# A minibinder for a CIAO1-like protein of Smittium culicis

The target, a putative cytosolic iron-sulfur protein assembly protein, or possibly one domain of it: MCKLTEIQVLTGHEGQVWKVRWNPAGDRLLSCSGDKSIRLWAPLNPSILKQIHSPPSRKDSGWTCLFNLDNAHKRAVRHVCFEPTSGQVFASASFDGTCAIWDQNYSKGS

The starting design, a 66-residue minibinder: MRLRFKMNLKEMKKMIKKNKDDLKKYFGDEAEEVLKMVDEDEEEEENLDEFYEKVLTFLIILTILQ

The site consists mainly of target strands within R78–D103, with F67, L69 and neighbouring loops. The binder pairs its N-terminal strand with target G97–D103 and lays its fourth helix across H79, C81, A91 and A93.

All structures and changes in binding described here come from computation, not experiment. Each round applies one or more swaps to the template, the best design so far, and is judged against it.

## The paired strand and its flanking helices

Round 1 combines R4Q with L56M, and the predicted effect is negative. In the template, strand residue R4 forms a salt bridge with target D103, while L56 in helix 4 rests against target H79, C81, A91–A93 and C99. The variant has no reliable pose, so its contacts cannot show which swap is responsible.

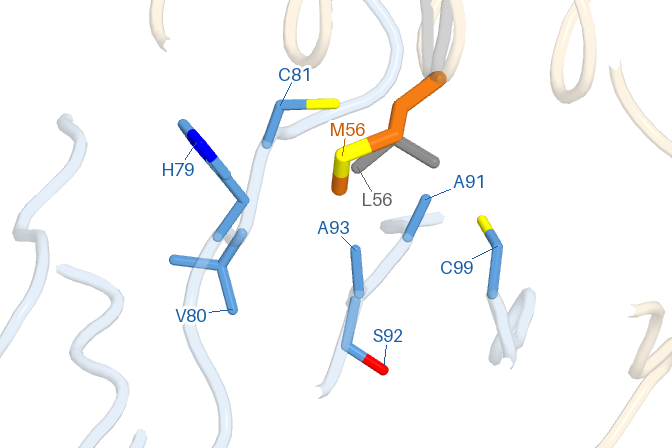
L56M beside target H79, C81, A91 and C99, with the old side chain gray, the new one orange and target residues blue. Dashes in these pictures mark polar contacts in a single prediction; the text goes by what most predictions agree on, which may be fewer bonds.

Round 2, M1A, leaves the score essentially level. At the binder's tip, alanine keeps methionine's contacts with target F67, L69 and F90 but no longer reaches L40 or Q104. The long side chain appears dispensable.

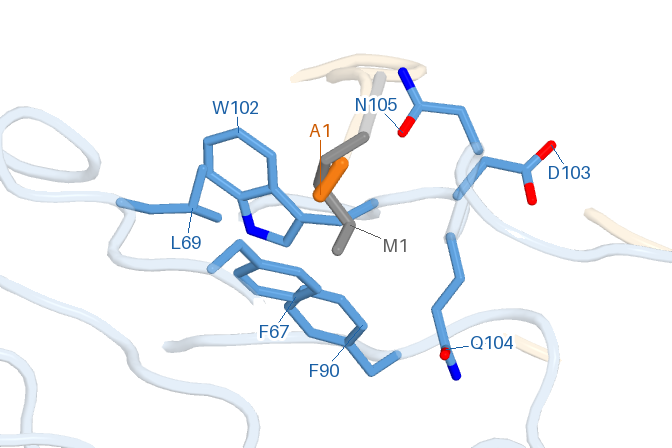
M1A near target F67, L69 and F90.

With R4I and I64V in round 3, predicted binding hardly changes. Binder I4 keeps the backbone hydrogen bond to target I101, giving up the D103 salt bridge while adding packing on V89 and W102. Near the end of helix 4, V64 touches target V89 instead of E83, and binder L48 gains target R78. Gains and losses may cancel.

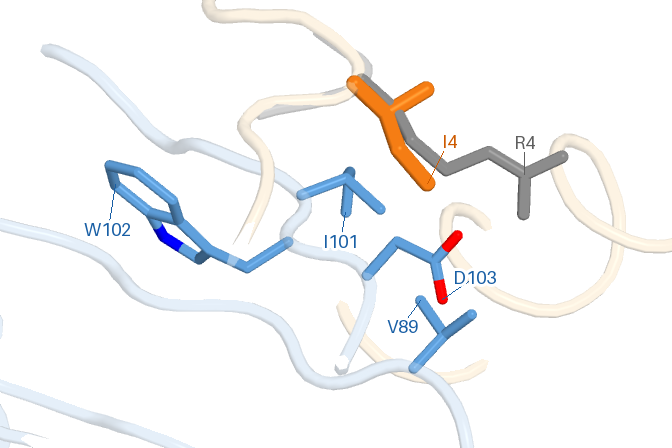
R4I with target V89, I101, W102 and D103.

Round 4 tests I61L, with a neutral predicted effect. Both isomers pack from helix 4 onto target P84, which seems indifferent to their branching.

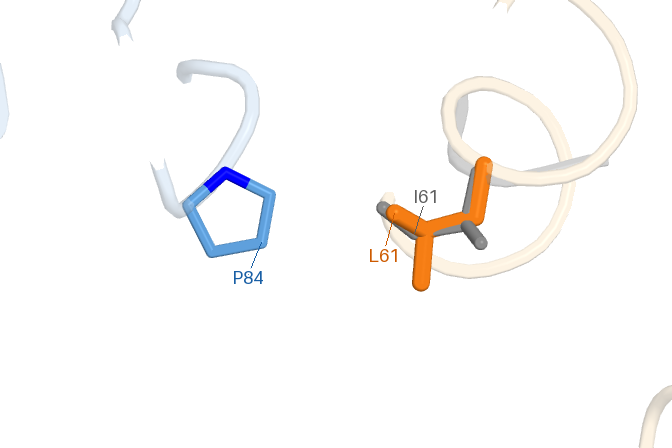
I61L beside target P84.

L9V, in round 5, scores about the same as the template. This helix 1 position bonds to target G97 through its backbone, which valine does equally, while adding some packing there. The starting design remains the template.

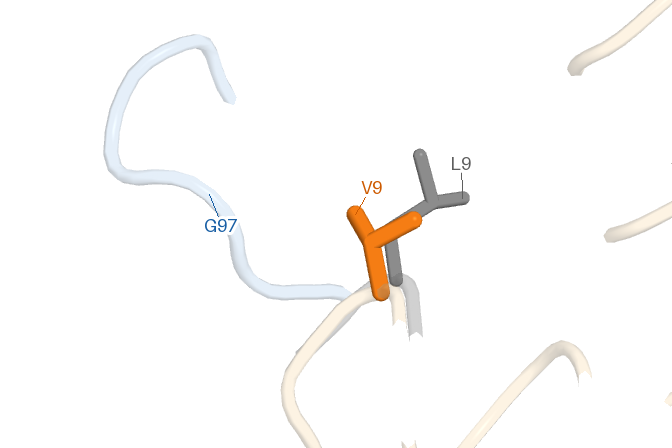
L9V beside target G97.

## Helix 4 and the binder's N-terminus

Round 6 pairs E53K with T63V, and the modelled interface improves. Both lie in helix 4. E53 has a salt bridge to target R21 and a hydrogen bond to H79; lysine gives these up and packs on H79. Valine replaces threonine's hydroxyl with a methyl, turning a glancing contact with target I101 into hydrophobic packing.

Elsewhere, binder E45 and L48 gain target F95, and M12 gains T98. Binder R4 and D49 lose salt bridges to target D103 and K19 respectively, and Y52 leaves R78. The interface thus readjusts, and neither swap alone can be credited. Both enter the template.

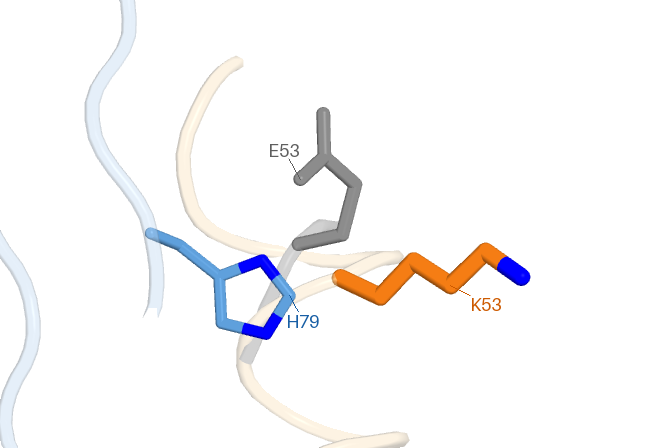
E53K beside target H79, with the old binder superimposed on the new pose.

Round 7 introduces K6R, which is predicted to bind more tightly and is carried forward. Like lysine, this strand arginine hydrogen-bonds to the backbone of target A72 and packs on T98 and A100. The only new contact, binder I60 on target I101, is distant and does not clearly explain the gain.

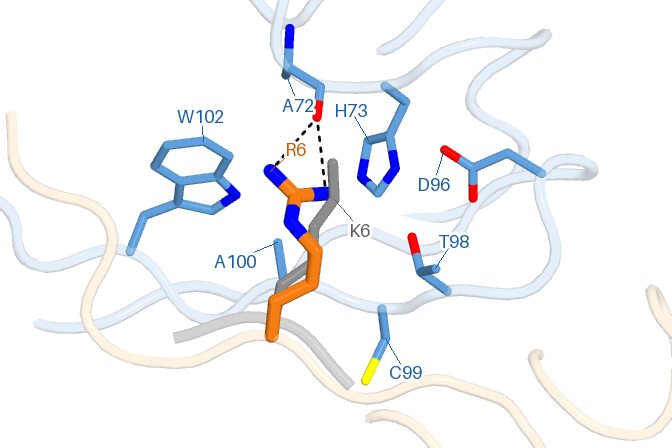
K6R with target A72, T98 and A100.

M1S, in round 8, is superior by the score and joins the template. Serine retains target F67, L69 and F90 and drops Q104. Alanine makes the same contacts without benefit on an earlier template, so smaller size alone is not an established cause.

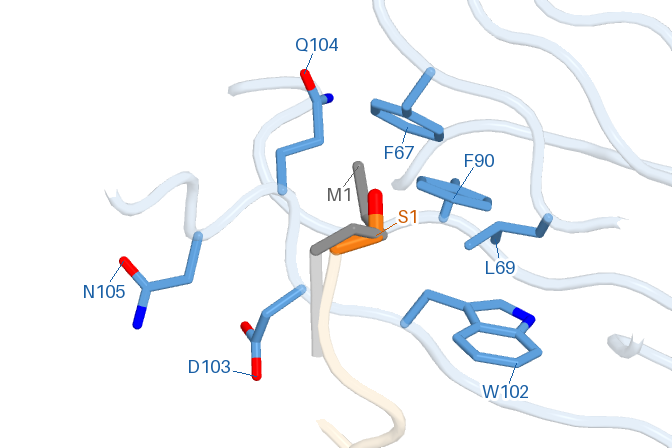
M1S near target F67, L69 and F90.

## The central helix face and the strand's ends

In round 9, Y52P makes the modelled interface deteriorate sharply. Binder Y52, in helix 4, packs on target H79, A93 and S94 and hydrogen-bonds to the backbone of S94 and T98. Proline keeps no stable target contact and, lacking an amide hydrogen, may also distort the helix. Binder L48 picks up target R78 and H79, and L9 packs on G97, but binder L3, M12 and E45 each lose packing.

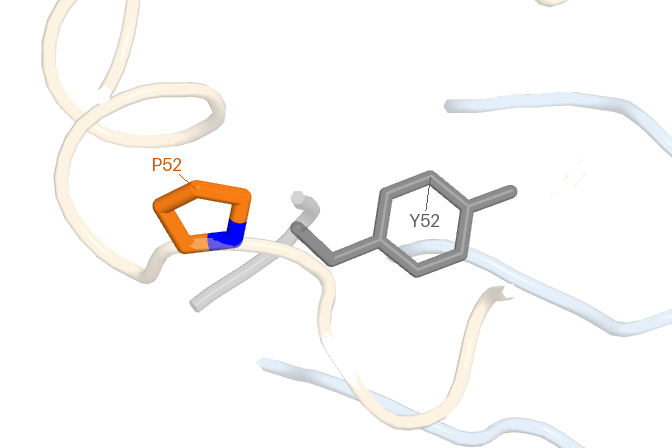
Y52P, with the old binder superimposed on the new pose and no target residue near enough to draw.

Round 10 makes the swap R2H, and predicted binding holds steady. The strand's backbone bond to target D103 persists, and histidine's added contact with target Y106 brings no evident benefit.

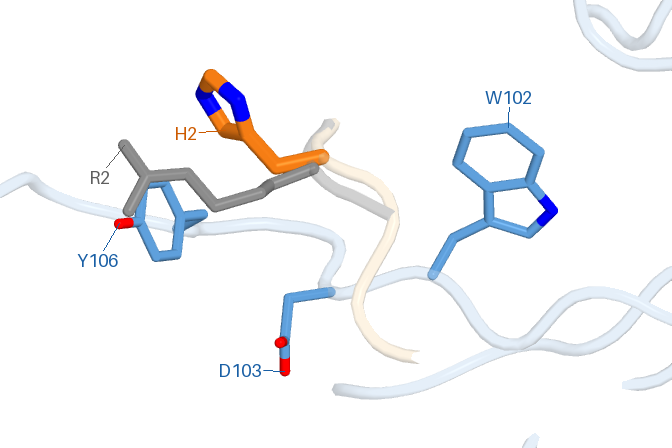
R2H with target W102, D103 and Y106.

R4I alone, in round 11, is on a par with the template by the score. Binder R4, whose salt bridge to target D103 is present again in this template, gives way to an isoleucine that packs on V89 and I101–D103. Nonpolar contact apparently substitutes for the charge pair while strand pairing continues.

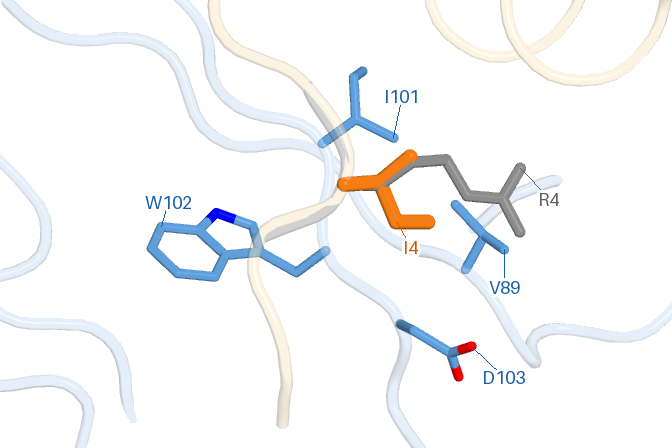
R4I against target V89 and I101–D103.

Round 12 combines R2H and L9V, giving a design predicted to bind more weakly. Their backbone bonds to target D103 and G97 survive, but the extra packing each shows separately is absent, and binder E45 loses target F95. The cause is uncertain, since each is neutral alone, although L9V's earlier test uses a different template.

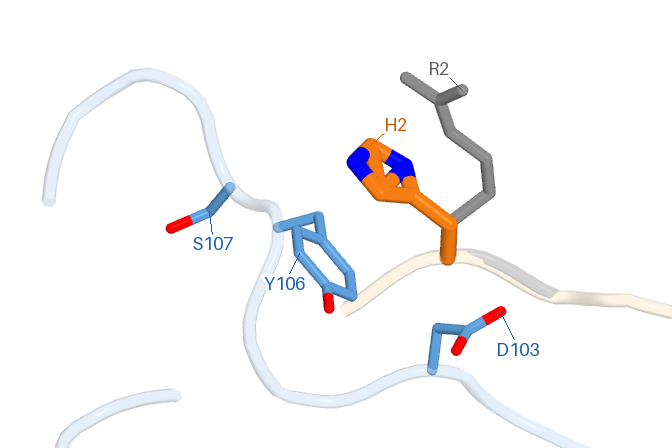
R2H near target D103, Y106 and S107.

I60E, in round 13, is inferior by the score. From helix 4, isoleucine packs on target E83, V89, F90, A91 and I101. Glutamate loses V89 but adds hydrogen bonds to the backbone of E83 and A91. These probably cannot repay the cost of placing a carboxylate in a largely nonpolar patch beside acidic E83.

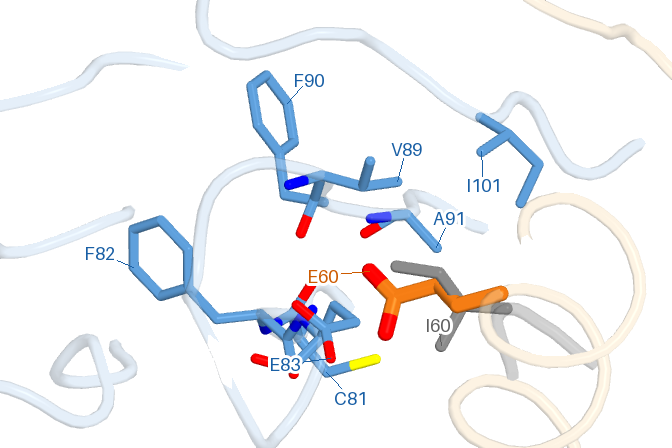
I60E among target E83, V89, F90, A91 and I101.

For Y52Q in round 14, the predicted effect is negative. Glutamine preserves the hydrogen bonds to the backbone of target S94 and T98 and the contact with A93, but loses packing on H79 and S94; binder L48 also leaves target F95. Together with the larger drop for proline, this suggests that the ring contributes beyond the hydrogen bonds.

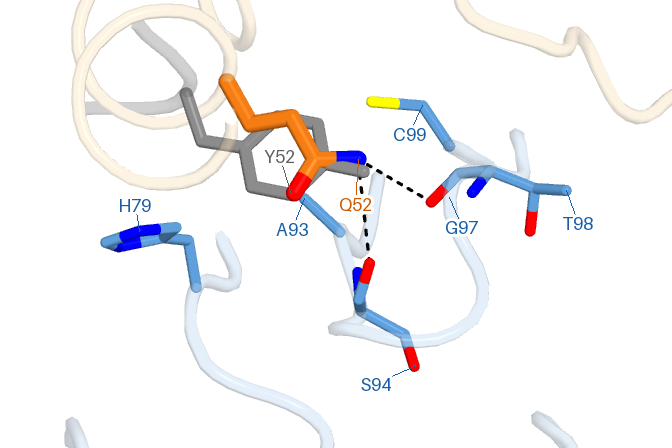
Y52Q with target H79, A93, S94 and T98.

## The interface rim and the middle of the strand

Round 15, N8D, produces no appreciable change in the score. Either residue at this end of the binder strand only grazes target G97 and T98, so the added charge probably has little to interact with.

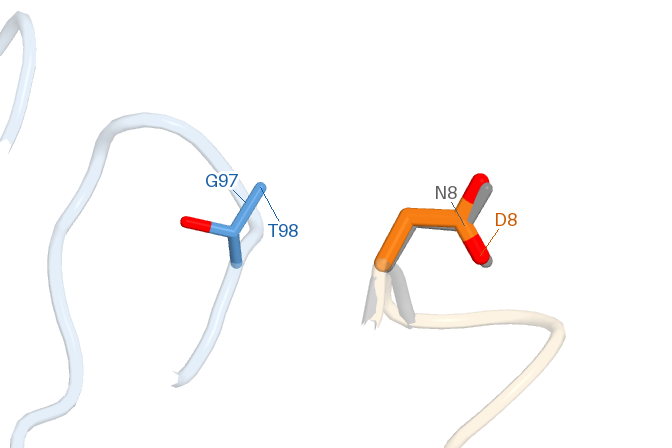
N8D near target G97 and T98.

Round 16 joins R4I to T57E, and the modelled interface is neither better nor worse. Binder I4 again exchanges the salt bridge to target D103 for packing. In helix 4, T57 only brushes target C81, and glutamate skims C81 and P84. Binder S1 loses target L69. The template stands.

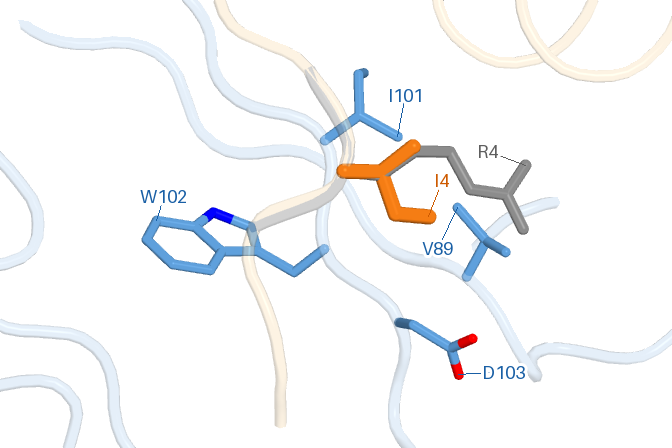
R4I alongside target V89, I101, W102 and D103.

## What the target wants

The best design, from round 8, carries M1S, K6R, E53K and T63V and is far superior to the start by the score, with a confidently predicted interface: SRLRFRMNLKEMKKMIKKNKDDLKKYFGDEAEEVLKMVDEDEEEEENLDEFYKKVLTFLIILVILQ

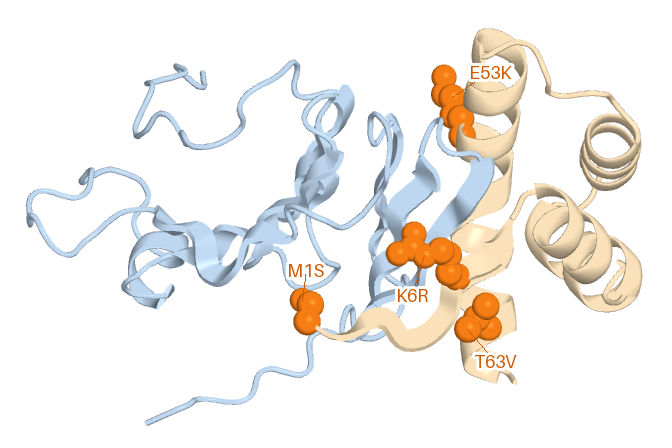
The final complex, with the target pale blue, the binder pale orange and side chains that differ from the start as orange spheres.

The predictions favor a binder strand paired with target G97–D103 through the backbone of positions 2, 4, 5, 7 and 9. They prefer arginine to lysine at binder position 6 and serine to methionine at 1, while position 4 accepts arginine or isoleucine.

On helix 4, they favor tyrosine at 52, offering both a ring and hydrogen bonding, and nonpolar isoleucine at 60. Leucine at 56 spans the centre of the site, though its importance is not tested alone. K53 against target H79 and V63 against I101 are supported as a pair. Binder positions 8, 57, 61 and 64 tolerate the swaps tried.

The changes to avoid, by these predictions, are proline above all or glutamine at 52, glutamate at 60, and the combinations R4Q with L56M and R2H with L9V.